Biochemist: The target is a glutamine amidotransferase domain-containing protein from a Candidatus Rokubacteria bacterium, possibly a single domain: MDKICILDMGSQYTHLIARRIREHGVYSEILPNNISIDELKRHKPIGIILSGGPSSVYEEKSPQLTEDFFTYTKKEKIPVLGICYGLHLIIHQ

The starting design is an 87-residue minibinder: NKEAKLLDKEIISSFEIWYYLLELAEEEEDEEEDALQFFNLWPDEDDPDKFKVLAIFGKKTVTMTVKDEDLDDPEKIAKKIVKKLKQ

Folding the sequences together gives this model.
């Protein structure tokens, strides 16, 4: 069964995202932003969604990604979708 | 409020385009180096009626600007991205 993991980066829209995925008939799980890479691997995701929002940018205690996250997704060729007002600034070339 | 409505549209369109990109990649079963790695859709800083697209497929990057109204047809946007990737 193909699974999409949704990392909750503090977005009030995380459940909306999960609902839209279910409407496409795809299994998904919402996971905490601080999940270890070893635990994330056990989910065997075919895709990962980073669920953040503009309000996350304005708060001091904004959730952060695990340090090795992009190393993991690149190595395993797992597609990543960013849903966040400023996420493209992190990825930039 | 209007900020919430814009964010909701951004969220829905982002997922829809990303999902169509994944489906199009599956149709190319033996394609290995063109796998989608990252996708992001965000509002254009300079034009409130437009959005920026970033899609990274292995060694290639596709960037484009789309109109807000184009987000109503996410499949069409996904096909444009793939077409641009193949150029």
């Amino acid at each position: 069964m193909d699974k999409i993991c949704i990392l909750d980066m503090g977005s009030q829209y995380t459940h909306l995202i999960a609902r839209r995925i279910r409407e496409h008939g795809v299994y998904s799980e919402i996971l905490p932003n601080n999940i270890s890479i070893d635990e994330l691997k056990r989910h065997k995701p075919i895709g990962i969604i980073l669920s953040g929002g503009p309000s996350s940018v304005y708060e001091e205690k904004s959730p952060q990604l695990t340090e090795d996250f992009f190393t993991y997704t690149k190595k395993e060729k797992i597609p990543v979708l960013g849903i966040c007002y400023g996420l493209h600034l992190i990825i930039h070339q | 409020n209007k900020e919430a409505k814009l964010l909701d549209k951004e969220i829905i369109s982002s997922f829809e385009i990303w999902y169509y990109l994944l489906e199009l990649a599956e149709e190319e079963e033996d394609e290995e180096e063109d796998a989608l790695q990252f996708f992001n859709l965000w509002p254009d800083e300079d034009d409130p009626d437009k959005f920026k697209v970033l899609a990274i497929f292995g060694k290639k990057t596709v960037t484009m600007t789309v109109k807000d109204e184009d987000l109503d047809d996410p499949e069409k946007i996904a096909k444009k991205i793939v077409k641009k990737l193949k150029q």

How does it sit?

Structural biologist: Every structure and binding verdict here comes from prediction, not measurement. The binder's first helix lays I11, F15 and W18 against a hydrophobic target surface that includes I17, I21, I49 and L81. Its first strand, including residues 37 to 42, pairs with the target backbone at V80 and G82. Each step modifies the incumbent, the best design so far, and only improvements carry forward.

Biochemist: What about E32F and F39Y? Loop residue E32 grazes target K77, while F39 rests against target L81.

Structural biologist: Computed binding goes down. Y39 keeps its contacts, but F32 finds no steady partner and binder N40 loses its hydrogen bond to target H88. Either change could be responsible.

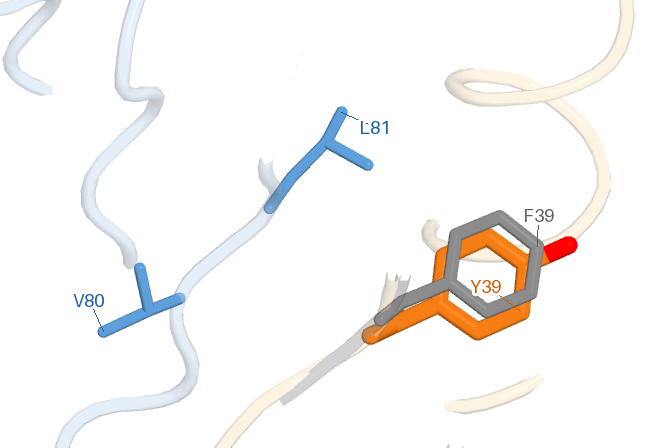
F39Y near target V80 and L81, with the old side chain gray, the new orange and target residues blue. Dashes in these pictures mark polar contacts in a single prediction; the discussion ignores those that don't recur across predictions.

Biochemist: And F39W with S14W, where the helix serine skims target L81 and I83?

Structural biologist: Binding is far less likely, by the model. No reliable pose emerges; perhaps two tryptophans overcrowd the surface around target L81.

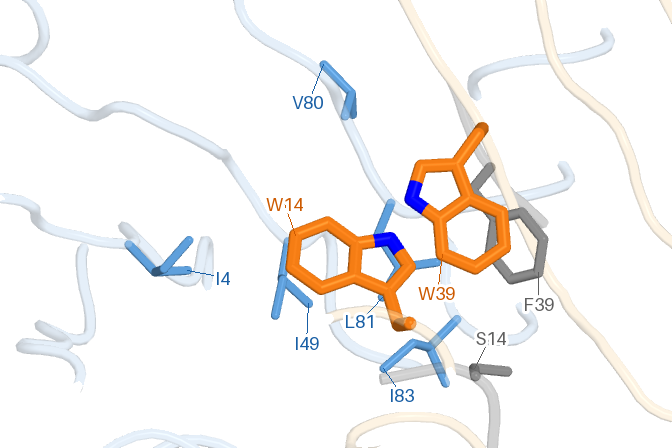
F39W and S14W near target L81 and I83.

Biochemist: What of I12V and N40E? I12 touches target R20, and N40 hydrogen-bonds to the target backbone at G82 and H88.

Structural biologist: The pair is predicted to boost binding, giving a new incumbent. V12 keeps its contact, while E40 bonds to the target backbone at Y85, G86 and L87. A carboxylate plausibly suits the exposed amides where a helix begins.

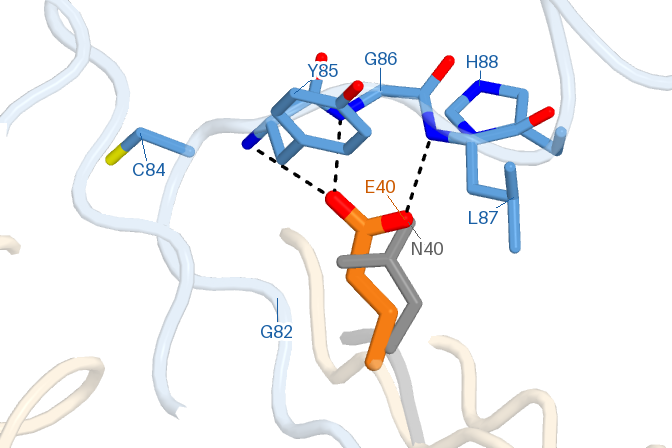
N40E near target Y85, G86 and L87.

Biochemist: Suppose F39R and E40G replace that glutamate and the ring against target L81?

Structural biologist: Predicted binding is much weaker. R39 moves to target L87 and I90, the strand pairing shifts, and G40 loses the glutamate's bonds. Charge probably fits poorly in the phenylalanine's hydrophobic site.

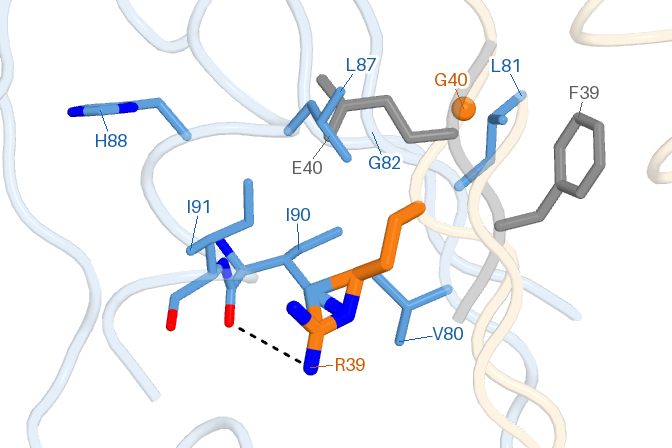
F39R and E40G near target L81, L87 and I90.

Biochemist: How about Y19V, Q37V and F38V? Y19 touches target I4 and V26, Q37 pairs with target V80, and F38 covers target V80, G82 and L87.

Structural biologist: They are expected to hurt. V37 preserves the pairing, but the other valines lose most contact, probably for lack of reach.

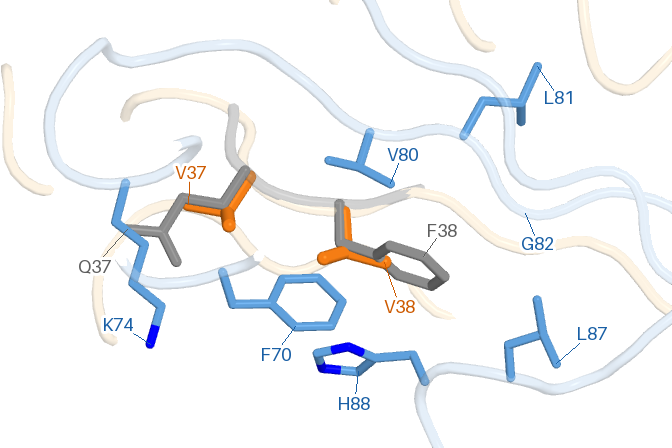
F38V and Q37V near target V80, G82 and L87.

Biochemist: And W18F, L22F and F39W? W18 spans target I4, G47, I49 and P79 through L81; L22 meets target P79, and F39 target L81.

Structural biologist: Computed binding falls sharply. Positions 22 and 39 keep their partners, but F18 reaches only target P79 and L81, suggesting an underfilled pocket.

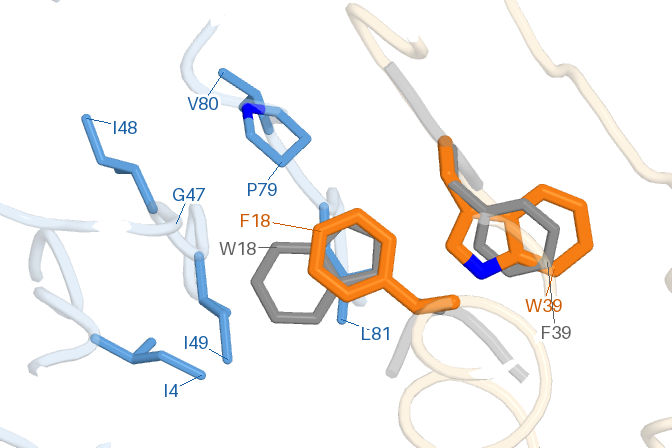
W18F and F39W near target I49, P79 and L81.

Biochemist: What if two of those sites take W18D and F39L?

Structural biologist: That is expected to hurt greatly. L39 retains its contacts, while D18 merely brushes target P79. A short, charged side chain seems ill suited to this greasy pocket.

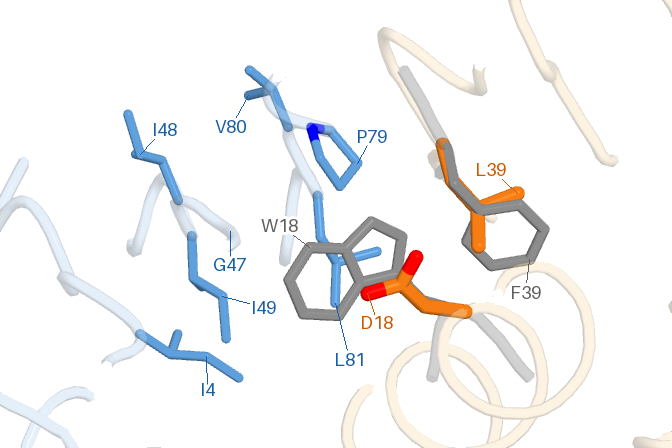
W18D and F39L near target I49, P79 and L81.

Biochemist: What about L7I, E10Q and A25R along the helix? L7 touches target Y13, E10 grazes target C84, and A25 has no steady partner.

Structural biologist: This design is predicted to bind more tightly and becomes the incumbent. All three positions contact the target much as before, leaving the gain unexplained.

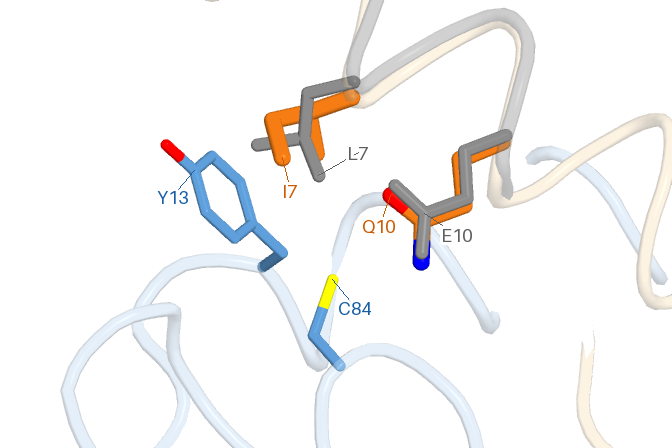
L7I and E10Q near target Y13 and C84.

Biochemist: And Q10F, S14L and W42Q? Q10 skims target C84, S14 skims target L81 and I83, and W42 hydrogen-bonds to target H88.

Structural biologist: Modelled binding drops steeply. L14 gains contact, but binder I11, F15 and Y19 each lose some, and neither F10 nor Q42 holds the target. Leucine may displace its neighbours, and losing tryptophan may add to the cost.

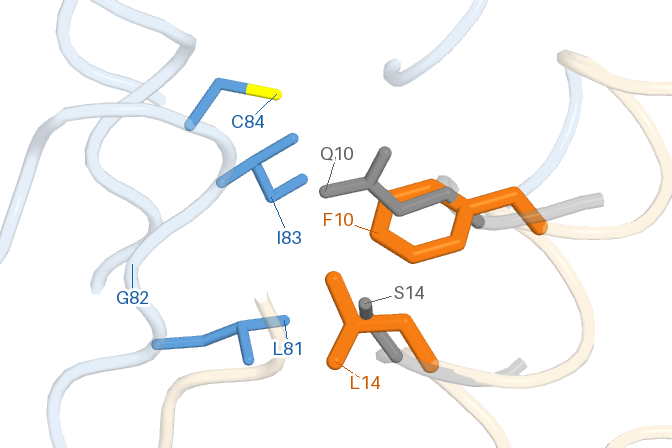
S14L and Q10F near target L81, I83 and C84.

Biochemist: What of E28L and Q37L? Loop residue E28 has no lasting contact, and Q37 pairs with target V80.

Structural biologist: Computed binding goes up, so both join the incumbent. L37 keeps the pairing and adds contact with target K77 and P79, and binder R25 now meets that proline too. L28 stays unengaged, so nonpolar packing at 37 is the likelier cause.

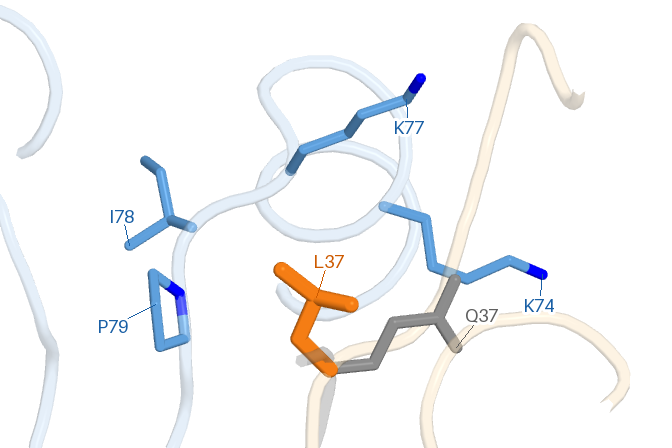
Q37L near target K77 and P79.

Biochemist: How about D8N and F38H? D8 forms a salt bridge with target R20, and F38 covers target V80, G82 and L87.

Structural biologist: They are predicted to diminish binding greatly. The bridge becomes a neutral hydrogen bond, and the more polar H38 retains only target V80. Both losses may matter.

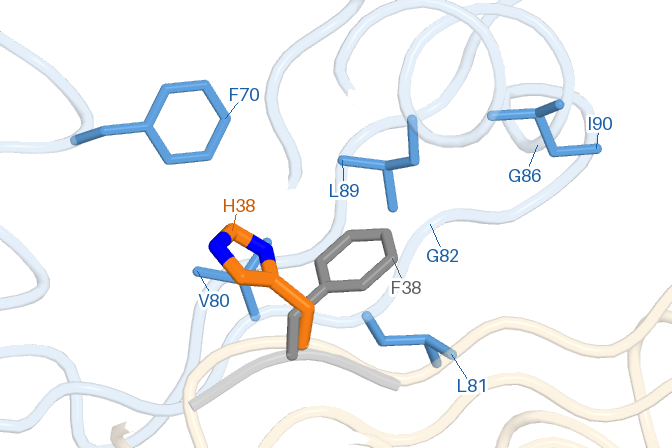
F38H near target V80 and G82.

Biochemist: And F15D, D30E and F39Y? F15 nestles against target I21, H24 and V26, loop residue D30 grazes target K77, and F39 touches target L81.

Structural biologist: By the model, this variant is far less likely to bind. It cannot be placed reliably. Burying charge at 15 is a plausible culprit, though not isolated.

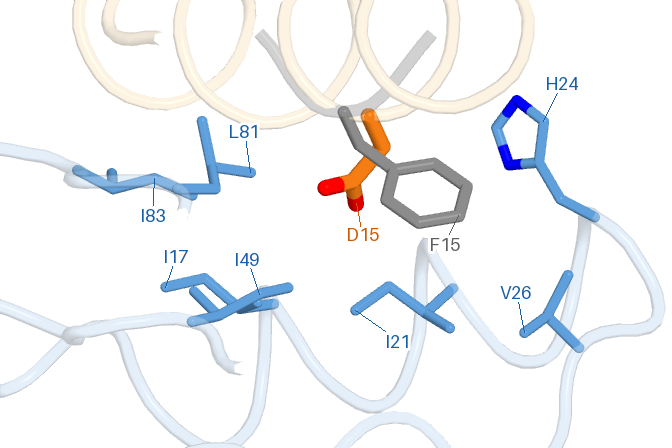
F15D, laid onto the earlier design's pose, near target I21, H24 and V26.

Biochemist: What about F15L instead, with E33S and A35I in the loop? E33 skims target K74, K75 and K77; A35 touches target K77 and bonds to target K74's backbone.

Structural biologist: Predicted binding weakens. L15 shifts to target R20, I21 and L81, binder E16 releases target H24, S33 sits free, and I35 loses the backbone bond. The aromatic ring may help seat the helix.

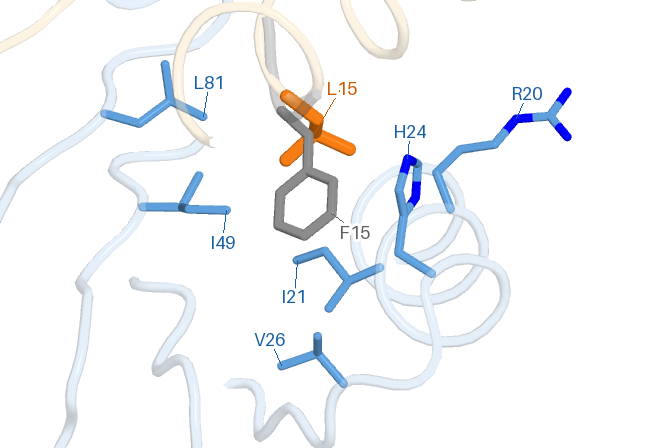
F15L near target R20, I21 and L81.

Biochemist: Suppose D8W, W18L and F38T replace the salt bridge, the pocket tryptophan and the ring over target V80?

Structural biologist: Binding becomes much less likely, by the model. Without a trustworthy pose, I can only infer that too many anchors disappear together.

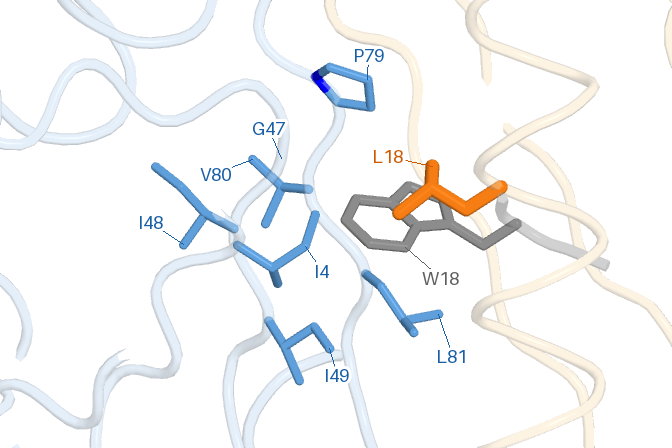
W18L near target I4, I49 and L81.

Biochemist: And D8E, W18F and R25M? Besides that bridge and pocket, this involves R25, which touches target P79 and bonds to target K77's backbone.

Structural biologist: Computed binding declines. E8 preserves the bridge, but M25 disengages and F18 reaches only target P79 through L81. Again, the smaller ring seems not to fill the pocket.

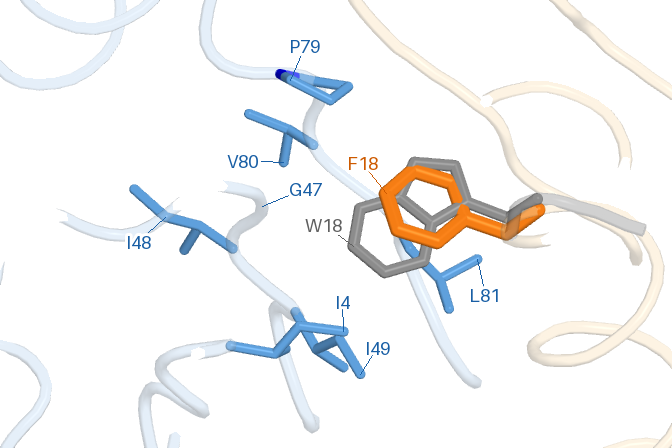
W18F near target I49, P79 and L81.

Biochemist: What of L22A and E40N? L22 meets target P79, while E40 touches target G82 and bonds to target L87's backbone.

Structural biologist: The pair is expected to hurt. A22 loses its contact, and N40 bonds to target Y85's backbone instead. Lost packing and lost charge are both candidate causes.

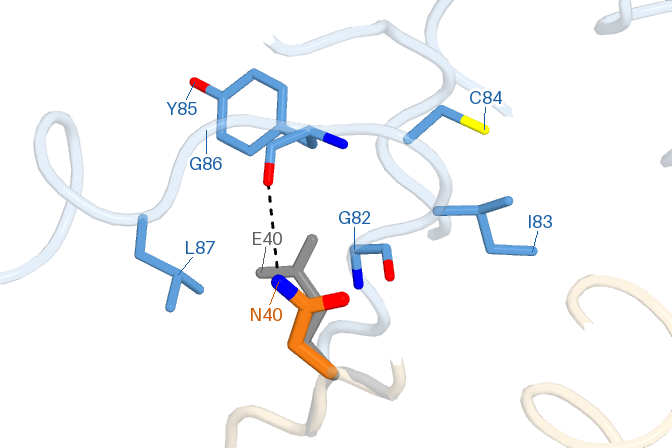
E40N near target G82, Y85 and L87.

Biochemist: And E40G at that site, with D30F, where the aspartate brushes target K77?

Structural biologist: Predicted binding is far weaker. F30 finds no stable partner, and G40 hardly reaches the target. Glycine removes the carboxylate and may also loosen the strand.

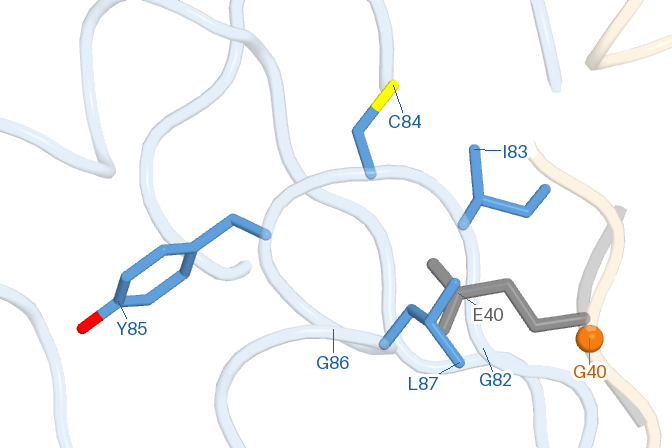
E40G near target G82 and L87.

Biochemist: How about E16N and A35E? E16 leans on and hydrogen-bonds to target H24; A35 contacts target K74 and K77.

Structural biologist: They are predicted to diminish binding. N16 keeps the hydrogen bond without the packing, and E35 touches target K77 but loses the backbone bond to target K74. The nearby lysines apparently don't compensate.

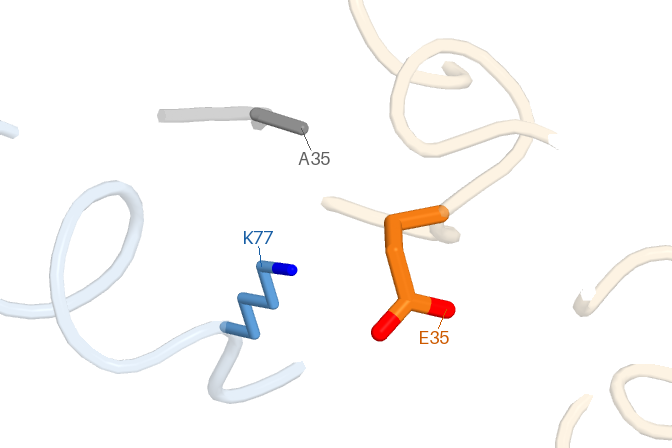
A35E near target K77, with the old binder laid onto the new pose.

Biochemist: And F15I with E40D, replacing the ring against target I21, H24 and V26 and the glutamate bonded to target L87?

Structural biologist: Computed binding goes down sharply. I15 shifts to target I17, R20 and I83, and D40 bonds to target H88. Shape and reach seem to matter even when hydrophobicity and charge are preserved.

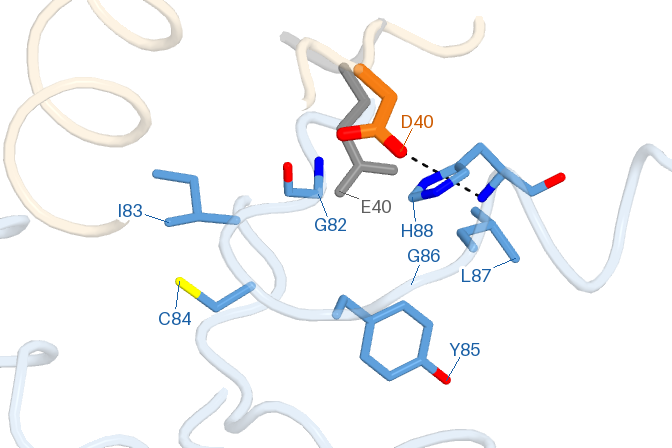
E40D near target L87 and H88.

Biochemist: Which design comes out best?

Structural biologist: The incumbent carrying L7I, E10Q, I12V, A25R, E28L, Q37L and N40E, which has a confidently modelled interface and is predicted to bind far more tightly than the start: NKEAKLIDKQIVSSFEIWYYLLELREELEDEEEDALLFFELWPDEDDPDKFKVLAIFGKKTVTMTVKDEDLDDPEKIAKKIVKKLKQ

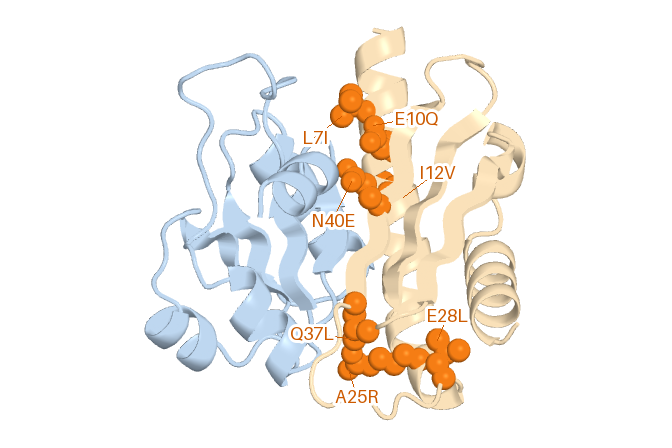
The final complex, target pale blue and binder pale orange, with side chains that differ from the start as orange spheres.

Biochemist: So what does this target want from a binder?

Structural biologist: The predictions favor a hydrophobic helix face beside a paired strand. On the helix, they favor W18 filling the pocket around target I4, I49 and L81, F15 against target I21, H24 and V26, and a small residue at 14. At the edges, an acid at 8 meets target R20, E16 meets target H24, and L22 and R25 meet target P79.

After A35 in the loop, the strand does best with leucine at 37, phenylalanines at 38 and 39, and a glutamate at 40 long enough to reach target L87's backbone. Because the changes come in groups, these individual preferences are inferences. The predictions argue against charge at 15, 18 or 39, shrinking the aromatic anchors, adding bulk at 14 or 39, and shortening E40.